Antibody recognition of the RNA-binding protein KhpA

The target is KhpA, an RNA-binding protein from Candidatus Hydrogenedentes; the sequence used may represent a single domain.

Target sequence: MIPAAELVDFVVRRLVHHEDELRLETVEEEDGGVIRLTMNQEDVGRVIGRNGRTIKALRTLVSTAAGGSEKAVRVEVAE

The site spans helices, strands and loops, and mixes nonpolar side chains with charged and polar ones. The binder is an antibody Fv with a heavy chain (HC) and a light chain (LC).

Starting design: VH: QVQLQQPGAELVKPGASVKLSCKASGYTGNYYYFHWVKQRPGHGLEWIGEILLSDGETNYNEKIQKKATLTADKSSSTAFMQLSSLTSEDSAVYYCARNLFGNGFKVWGAGTTVTVSS VL: DILLTQSPAILSVSPGERVSFSCRASQSIGRDLHWYQQRTNGSPRLLIKYASSLESGIPSRFSGSGSGTDFTLSINSVESEDIANYYCQQTEDYPLTFGSGTKLEIK

This is the structural model for those sequences.
């Protein structure tokens, strides 16, 4: 959990232009954790990437960093 | 907060084309995908395709004939779907919906009922 | 294409009973499975996102579980307003697909 959230924070801060508006929230659920990102609307495309390539890569890194734990940790961009 | 506005009904003749609209109102961003979903009477939901508002990038359900063409107008936050060469199989309710990549569809329009009458 | 198989086609239960809806994917989709309610003459409404996360504004009697290929939506105490069709949907891979639906009836 903690390493995954730190990884996401590190990566996303290098992608966004408005770091001061980036908010990362960790939420525990029965099946695992959620790392929820809120950001300036202009940065959403930078985090998602074309055809979702960037957010998919981030989600893969998070799942790998979790070490295949029993409960999944997922990344969500808040709507 | 966000609403998707669709016209309620379209009556069209076989062989014609129709262009359906989906206008987002309220808070709108440019990085949302607009999806189109078909539902024939007594049938389930069938995903037609999506368009990214910011650059017009599209993905289509390849199993559905090349019946639909998706476009968008970024300045008016409106997505469009043109259906061509209409037949009775195209009579359905057509929903638009919106998400960020990979999410469930949180916001849905009320749907446009297309009736293709012989 | 990823096929989502929902069973049974019709669930008929009494008010207050617990009911479960099954959705099975033809290949692993992780947790990229969402559940929708559609009442007669209504638009689909998102209930559960990412297999188990309750959407804001949805009553807590709804819950979801599963990962991989086998997913379940549950209502722990069915109310008359829950009469509807229920659909699962995957967003793991293109084309996006919906299940065939399960109709919930109250008897």
């Amino acid at each position: 959990m903690i390493p995954a959230a730190e990884l996401v924070d590190f990566v996303v801060r290098r992608l966004v232009h408005h770091e001061d508006e980036l908010r990362l929230e960790t939420v525990e659920e029965e099946d695992g954790g959620v790392i929820r990102l809120t950001m300036n609307q202009e940065d959403v495309g930078r985090v998602i990437g074309r055809n979702g390539r960037t957010i998919k890569a981030l989600r893969t890194l998070v799942s790998t960093a979790a070490g295949g734990s029993e409960k999944a940790v997922r990344v969500e961009v808040a709507e | 907060q966000v609403q998707l506005q669709q016209p309620g009904a379209e009556l069209v003749k076989p062989g014609a084309s129709v262009k359906l609209s989906c206008k987002a109102s309220g808070y709108t961003g440019n990085y949302y995908y607009f999806h189109w979903v078909k539902q024939r009477p007594g049938h389930g939901l069938e995903w037609i395709g999506e368009i990214l508002l910011s650059d017009g990038e599209t993905n289509y359900n390849e199993k559905i004939q090349k019946k639909a063409t998706l476009t968008a107008d970024k300045s008016s936050s409106t997505a469009f779907m043109q259906l061509s060469s209409l037949t009775s199989e195209d009579s359905a309710v057509y929903y638009c919906a919106r998400n960020l990549f990979g999410n469930g569809f949180k916001v849905w329009g009320a749907g446009t009922t297309v009736t293709v009458s012989s | 294409d990823i096929l989502l198989t929902q069973s049974p086609a019709i669930l008929s239960v009494s008010p207050g009973e617990r009911v479960s809806f099954s959705c099975r994917a033809s290949q692993s989709i992780g947790r990229d499975l969402h559940w929708y309610q559609q009442r007669t003459n209504g638009s689909p409404r998102l209930l559960i996102k990412y297999a188990s996360s309750l959407e804001s504004g949805i009553p807590s009697r709804f819950s979801g579980s599963g990962s991989g290929t086998d997913f379940t939506l549950s209502i722990n105490s069915v109310e008359s307003e829950d009469i509807a069709n229920y659909y699962c949907q995957q967003t793991e891979d293109y084309p996006l697909t919906f299940g065939s639906g399960t109709k919930l009836e109250i008897k």

Structure-based predictions, rather than measurements, are the source of every structure and binding effect described here. Numbering is sequential along each chain, not by an antibody scheme. Binder residues carry HC or LC, and residues without a prefix belong to the target.

At the outset, HC Tyr31 rests against helical Val44 and Gly45, and the CDR-H3 loop reaches from Asn51 to Glu79. The light chain meets charged residues including Glu29, Asp31, Arg74 and Glu76. Each step modifies the current lead, the best design up to that point, and is compared with it.

1. Against the starting design, HC p.Phe101Ala + LC p.Ser53Thr likely loses on binding by a wide margin. HC Phe101, in CDR-H3, lies against Asn51, Gly52 and Lys56, while LC Ser53, in CDR-L2, hydrogen-bonds to Glu29 and Arg74. The variant cannot be placed reliably on the target, so its contacts are unknown. Losing the aromatic surface is a plausible cause, but the substitutions cannot be separated. The starting design remains the lead.

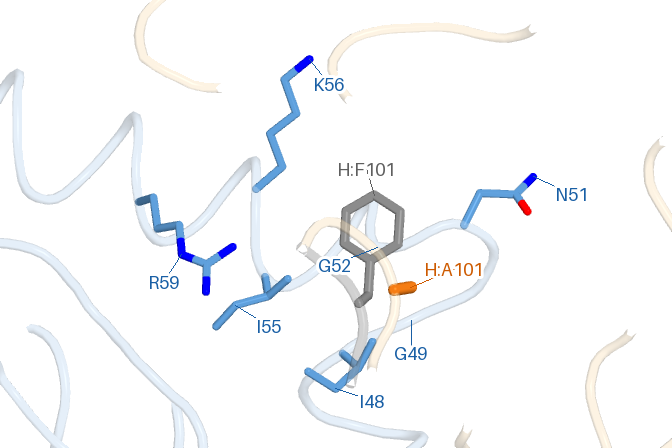
HC p.Phe101Ala near Asn51, Gly52 and Lys56, with the old side chain gray, the new one orange and target residues blue. Here and below, any dashes link polar atoms that lie close in one sampled model; the text counts only contacts that most of the models share.

2. HC p.Phe101His + LC p.Asp32Asn is predicted to be a strongly affinity-reducing change. Histidine offers a smaller, more polar ring in place of the one covering Asn51, Gly52 and Lys56. LC Asp32, in CDR-L1, has no consistent contact to lose, although its charge disappears. Again no dependable pose emerges to explain the result, and neither substitution is kept.

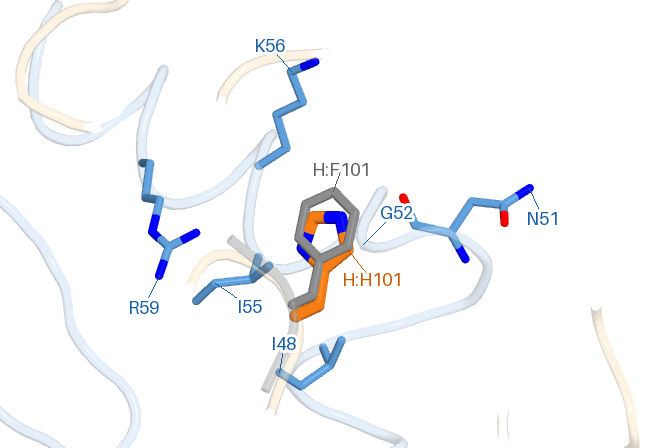
HC p.Phe101His beside Asn51, Gly52 and Lys56.

3. Our model suggests that HC p.Asn103His + LC p.Tyr50Leu severely hinders recognition of the target. In the current lead, HC Asn103 of CDR-H3 hydrogen-bonds to Glu79, and LC Tyr50 of CDR-L2 lies against Arg74. An aromatic face suits arginine's flat, charged group better than leucine does, but the variant's pose is too uncertain to confirm this explanation. The lead is unchanged.

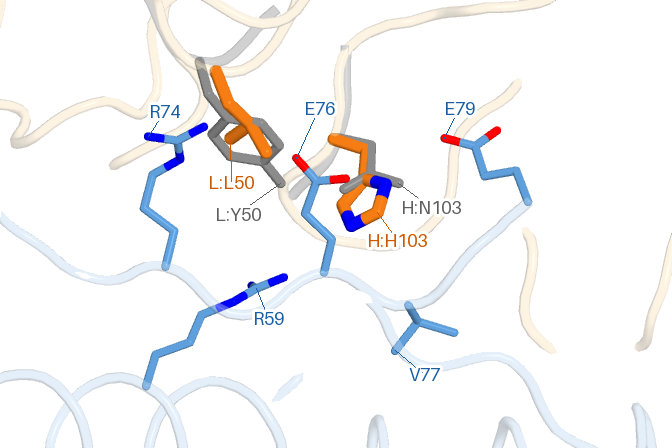
HC p.Asn103His + LC p.Tyr50Leu near Arg74, Glu76 and Glu79.

4. The predicted effect of HC p.Leu100Met + HC p.Phe101Asn on binding is positive, and the pair enters the lead. The pose shifts. HC Met100 retains leucine's contacts with Val77 and Glu79 but leaves Val44. HC Asn101 abandons the phenylalanine's patch, settles against Glu76, and hydrogen-bonds to Glu79 and the backbone of Val77, while its own backbone bonds to Arg59. A small amide that both donates and accepts hydrogen bonds seems well suited to this strand edge. In CDR-H1, HC Tyr31 gains Ile48 and a bond to the Gly49 backbone, and HC Tyr33 bonds to the Asn51 backbone. HC Tyr32 and HC Asn103 release Glu79. The gain may reflect this whole rearrangement.

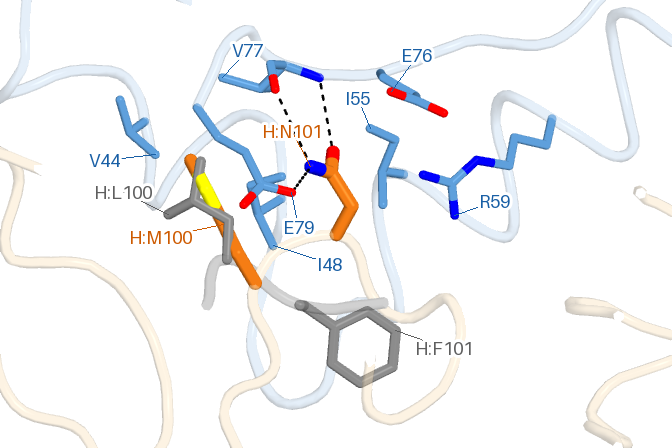
HC p.Leu100Met + HC p.Phe101Asn with Arg59, Glu76, Val77 and Glu79.

5. Against the current lead, HC p.Tyr31Thr + LC p.Ser52Gln likely loses heavily on binding. HC Tyr31 covers Val44, Gly45 and Ile48 and bonds to the Gly49 backbone, a span too long for threonine. LC Ser52, in CDR-L2, has no persistent contact in this lead. Suspicion therefore falls on the tyrosine's removal, though the variant yields no trustworthy pose. Both substitutions are dropped.

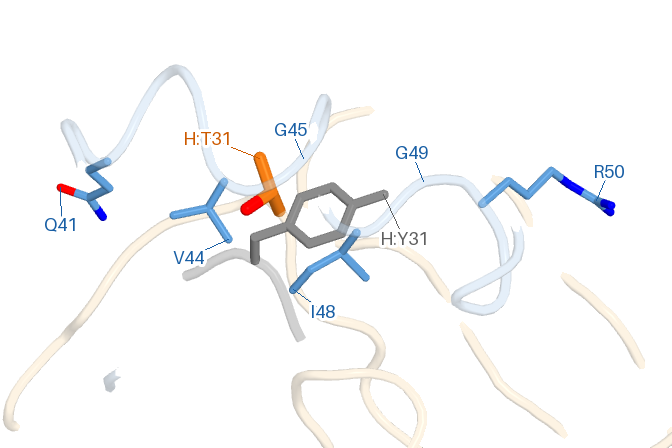
HC p.Tyr31Thr facing Val44, Gly45, Ile48 and Gly49.

6. HC p.Tyr27Phe + LC p.Ser53Trp is modelled as an affinity-enhancing change and becomes the current lead. In CDR-H1, HC Phe27 gives up the tyrosine's contact with Glu79. LC Trp53 lies against Arg74, as the serine does beforehand, but presents a broad indole ring suited to cation–π interaction. That larger surface is the likelier source of the gain, although it is not tested alone.

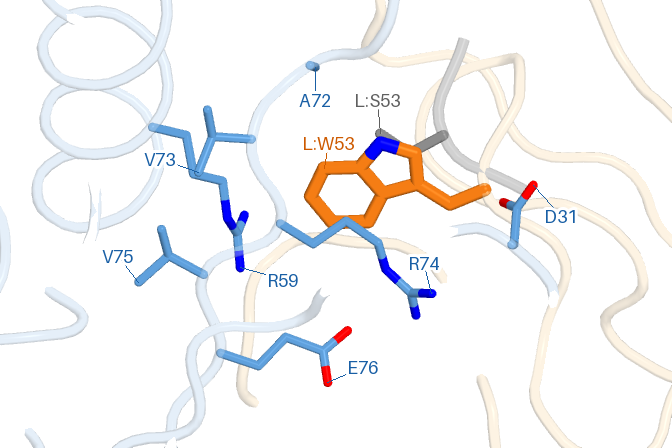
LC p.Ser53Trp near Arg59, Ala72 and Arg74.

7. Our model suggests that HC p.Tyr33Thr + LC p.Leu54Tyr has little effect on recognition of the target. HC Thr33 loses the tyrosine's packing and hydrogen bonds with Asn51. In CDR-L2, LC Tyr54 still touches Asp31 but lacks the backbone hydrogen bond that leucine makes to it. The contacts do not explain why these losses cost so little. The current lead stands.

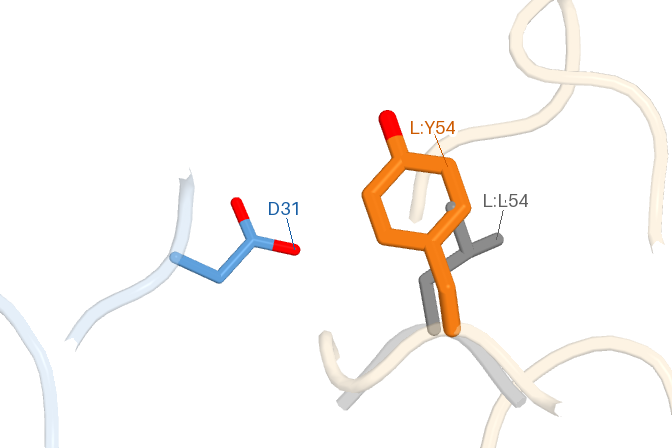
LC p.Leu54Tyr next to Asp31.

8. The computed effect of HC p.Asn101His + LC p.Glu55Ala on binding is strongly negative. HC His101 turns to Asn51 and Gly52, bonding to the Asn51 backbone and forfeiting the asparagine's links to Arg59, Glu76, Val77 and Glu79. HC Met100 picks up Ile48. LC position 55, in CDR-L2, makes no regular contact in either form, so the lost network is the probable cause: polarity alone appears insufficient without the right geometry. The pair is discarded.

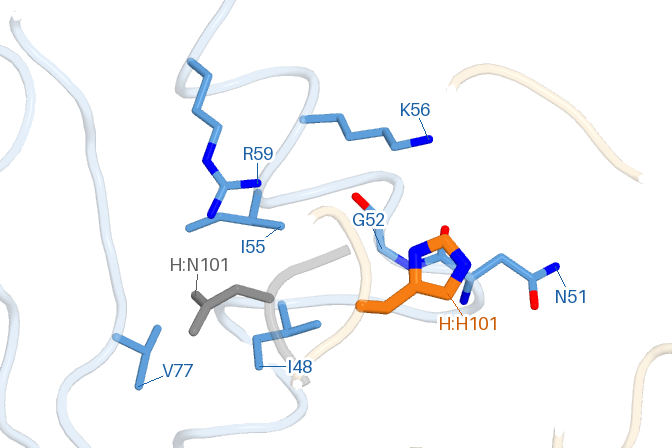
HC p.Asn101His among Asn51, Gly52, Arg59 and Val77.

9. Against the current lead, HC p.Asn103Asp + LC p.Thr91Asn likely wins on binding, and both substitutions are carried forward. HC Asn103 only grazes Arg59 and Glu76; aspartate forms a salt bridge with Arg59, at the price of sitting near the like charge of Glu76. LC position 91, in CDR-L3, keeps its backbone hydrogen bond to Lys56, and HC Tyr31 adds packing against Gly49. The new attraction may outweigh the repulsion.

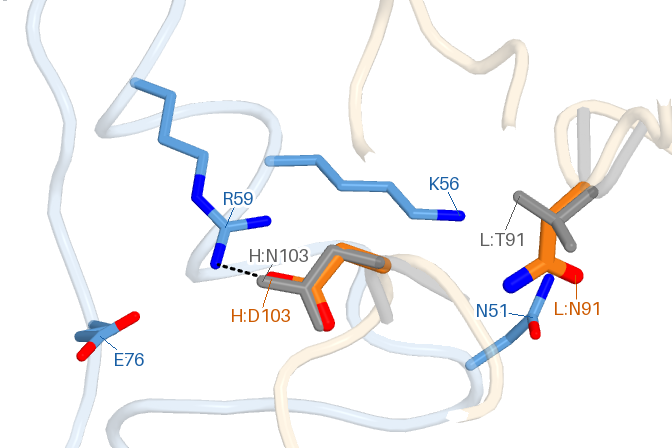
HC p.Asn103Asp + LC p.Thr91Asn with Lys56, Arg59 and Glu76.

10. LC p.Trp53Ser + LC p.Asn91Ser is expected to be an affinity-reducing change. LC Trp53 now touches both Arg59 and Arg74, whereas serine reaches only Arg74. LC Ser91 preserves the backbone bond to Lys56. Elsewhere, HC Tyr31 loses its Gly49 packing and a bond to the Arg50 backbone, and LC Arg31 leaves Ala72. Together with step 6, this suggests that the large ring helps seat the binder. The lead keeps its tryptophan and asparagine.

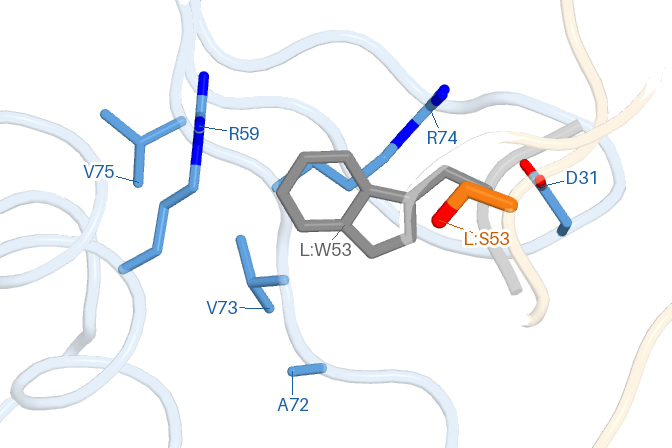
LC p.Trp53Ser near Arg59 and Arg74.

11. Our model suggests that LC p.Arg31Tyr + LC p.Asn91Gly + LC p.Tyr94Leu enhances recognition of the target, making this the current lead. In CDR-L1, arginine touches only Ala72; LC Tyr31 covers Lys71 as well and bonds to the Ser69 backbone. A neutral ring plausibly suits this lysine-bearing loop better than another positive charge. LC Gly91 holds the Lys56 bond without any side chain, while LC Leu94, in CDR-L3, largely withdraws from Asn51. HC Glu50 gains a hydrogen bond to Asn51, LC Tyr50 meets Ala72, and LC Ser52 meets Lys71. Credit belongs to the combination.

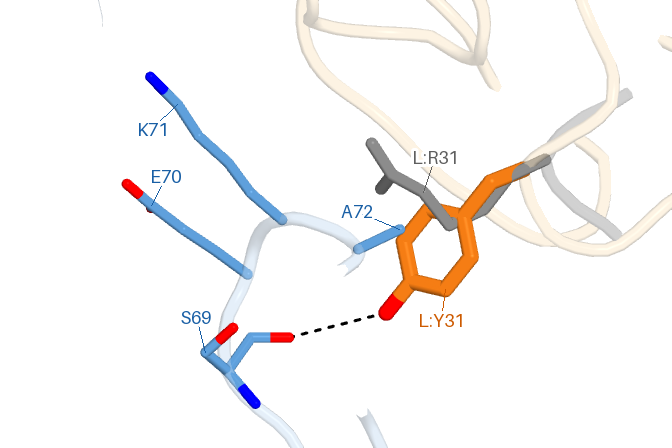
LC p.Arg31Tyr along Ser69, Lys71 and Ala72.

12. The predicted effect of HC p.Asn101Leu + LC p.Leu54Phe on binding is negative. HC Leu101 keeps the backbone bond to Arg59 and nestles against Ile48 and Val77, but its side chain cannot hydrogen-bond to Val77 or Glu79. LC Phe54 retains backbone bonds to Asp31 and Arg74 and adds packing against Glu30 and Asp31. Framework LC Lys49 gains a salt bridge with Glu76. These additions apparently fail to repay the asparagine's bonds, and the lead is retained.

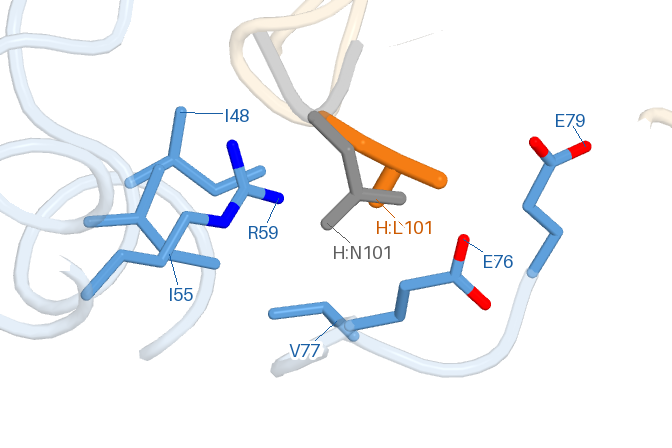
HC p.Asn101Leu with Ile48, Arg59, Val77 and Glu79.

13. Against the current lead, HC p.Asn101Phe + LC p.Trp53Ser likely loses badly on binding. Both restore starting residues. HC Phe101 touches Ile48 and keeps the backbone bond to Arg59, but loses Glu76, Val77 and Glu79. LC Ser53 retains Arg74 alone, giving up Arg59 and the tryptophan's packing and backbone bond at Ala72. LC Tyr31 also loses its bond to Ser69. Two anchors seem to weaken together, and the variant is set aside.

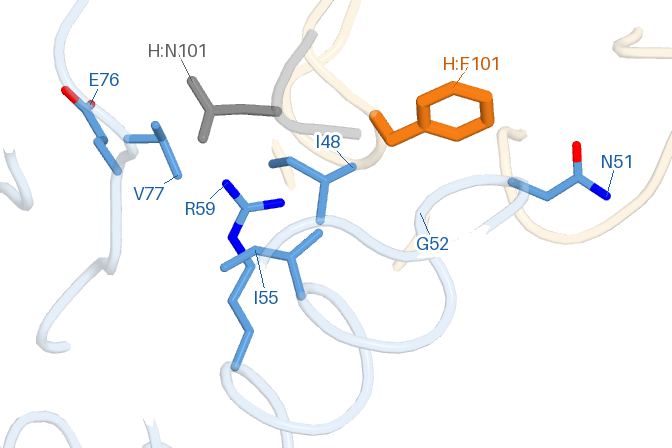
HC p.Asn101Phe near Ile48, Arg59, Glu76 and Val77.

14. HC p.Leu52Phe + HC p.Gly102Ala + LC p.Tyr31Ile is computed to be a strongly affinity-reducing change. HC Phe52, in CDR-H2, makes fuller contact with Arg50 than leucine does, and HC Ala102, in CDR-H3, merely skims the target, as glycine does. LC Ile31 loses the tyrosine's hold on Ser69, Lys71 and Ala72, probably for lack of reach and a hydroxyl. Contacts around Asn51 also rearrange, so the cause may be shared. Nothing is carried forward.

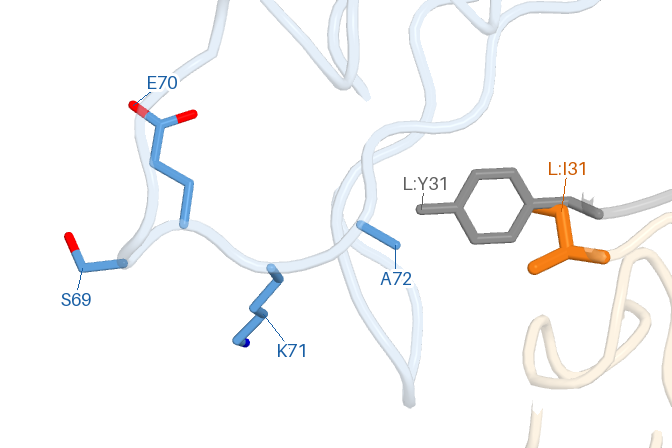
LC p.Tyr31Ile opposite Ser69, Lys71 and Ala72.

15. Our model suggests that HC p.Tyr31Val + HC p.Leu52Pro + LC p.Tyr31Val greatly hinders recognition of the target. HC Val31 still touches Val44 and Gly45 but misses Ile48 and the backbone bonds to Gly49 and Arg50. HC Pro52 loses a faint contact with Arg50, LC Val31 disengages from the target, and HC Tyr33 leaves Asn51. Short nonpolar side chains appear to be poor replacements for the tyrosines, though proline may also distort CDR-H2. The current lead holds.

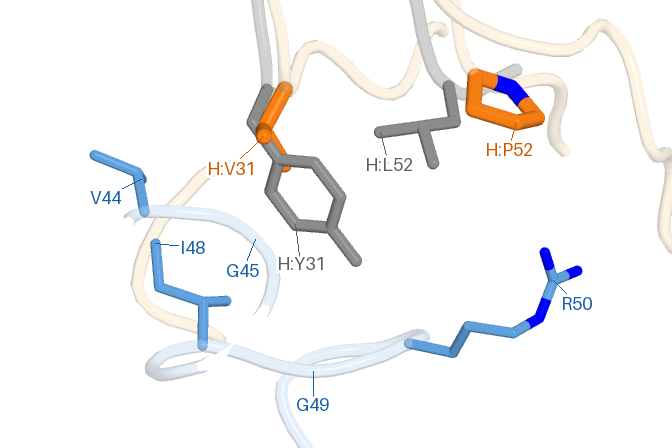
HC p.Tyr31Val + HC p.Leu52Pro near Val44, Gly45, Ile48, Gly49 and Arg50.

16. The modelled effect of HC p.Gly29Ser + HC p.Met100Leu + HC p.Asn101His on binding is sharply negative. HC Ser29, in CDR-H1, stays marginal near Gln41 and Val44. HC Leu100 keeps Glu79 but loses Val77, and HC His101 trades the entire asparagine network for a glancing contact with Ile55. HC Tyr31 also leaves Val44. As in step 8, histidine seems unable to engage the strand. The lead is unchanged.

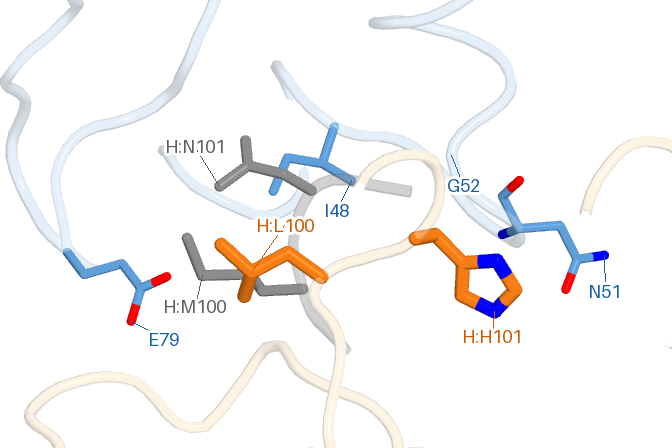
HC p.Met100Leu + HC p.Asn101His near Ile48, Asn51, Gly52 and Glu79, with the old binder laid onto the new pose.

17. Against the current lead, HC p.Thr28Phe + HC p.Tyr33Pro + HC p.Glu57Ala likely loses substantially on binding. HC Phe28, in CDR-H1, drops threonine's contact with Gln41, HC Pro33 leaves Asn51, and HC Ala57, in CDR-H2, removes a salt bridge with Arg50. HC Tyr31 loses Val44, Ile48 and its Gly49 bond, while HC Phe27 and HC Tyr32 take up Gln41 and Val44, respectively. Since step 7 tolerates losing HC Tyr33, a distorted loop or the missing salt bridge is the likelier explanation. None of these is kept.

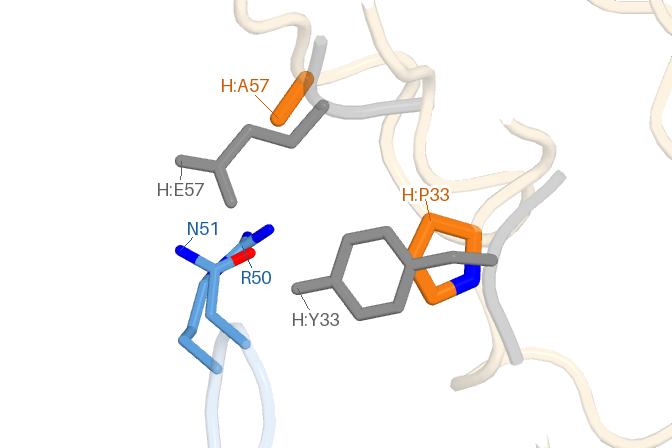
HC p.Tyr33Pro + HC p.Glu57Ala beside Arg50 and Asn51.

18. HC p.Tyr31Ala + HC p.Gly102Trp is predicted to be an affinity-reducing change. HC Ala31 retains only Val44. HC Trp102 covers Asn51, Gly52 and Lys56, where glycine makes scant contact, and HC Met100 gains Val44. However, the light chain loses contacts with Lys56, Ser69 and Lys71. The added ring may partly offset the missing tyrosine while displacing the light chain. The current lead stays.

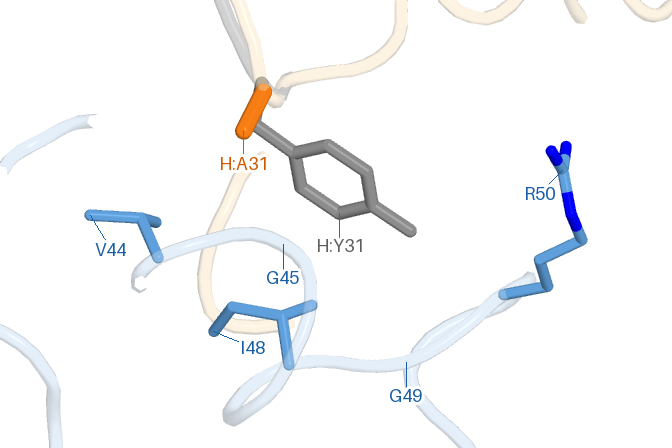
HC p.Tyr31Ala facing Val44, Gly45, Ile48, Gly49 and Arg50.

The best design overall comes from step 11. It is predicted to bind far better than the starting design, through a confidently modelled interface. Relative to the start, it carries HC p.Tyr27Phe + HC p.Leu100Met + HC p.Phe101Asn + HC p.Asn103Asp + LC p.Arg31Tyr + LC p.Ser53Trp + LC p.Thr91Gly + LC p.Tyr94Leu.

Final design: VH: QVQLQQPGAELVKPGASVKLSCKASGFTGNYYYFHWVKQRPGHGLEWIGEILLSDGETNYNEKIQKKATLTADKSSSTAFMQLSSLTSEDSAVYYCARNMNGDGFKVWGAGTTVTVSS VL: DILLTQSPAILSVSPGERVSFSCRASQSIGYDLHWYQQRTNGSPRLLIKYASWLESGIPSRFSGSGSGTDFTLSINSVESEDIANYYCQQGEDLPLTFGSGTKLEIK

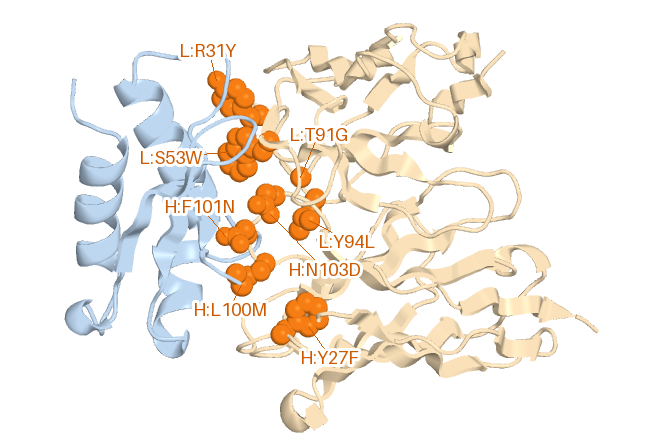
The whole final complex, with the target pale blue, the binder pale orange and side chains that differ from the start as orange spheres.

Every step combines substitutions, so preferences at single positions remain inferences. The predictions favor a small amide at HC 101, bonded to Glu79 and the Val77 backbone, with methionine beside it at HC 100. They also favor large aromatic residues that can both pack and hydrogen-bond: HC Tyr31 from Val44 to Arg50, LC Tyr31 from Ser69 to Ala72, and LC Trp53 against Arg59, Ala72 and Arg74, supported by LC Tyr50.

Acidic partners complement the target's basic residues, with HC Asp55 and HC Glu57 at Arg50 and LC Asp32 at Lys56, while HC Arg98 pairs with Glu79. HC Asp103 is less certain, since its Arg59 salt bridge is absent from the final model and it remains near Glu76. LC positions 54 and 91 bond through their backbones and appear more permissive.

The predictions disfavor shrinking the aromatic anchors, replacing HC Asn101 with histidine or a hydrophobic residue, and, more tentatively, placing proline in CDR-H1 or CDR-H2. Above all, they favor preserving the anchors over adding stray contacts: the salt bridge from LC Lys49 to Glu76 appears in several variants predicted to bind less well and rescues none.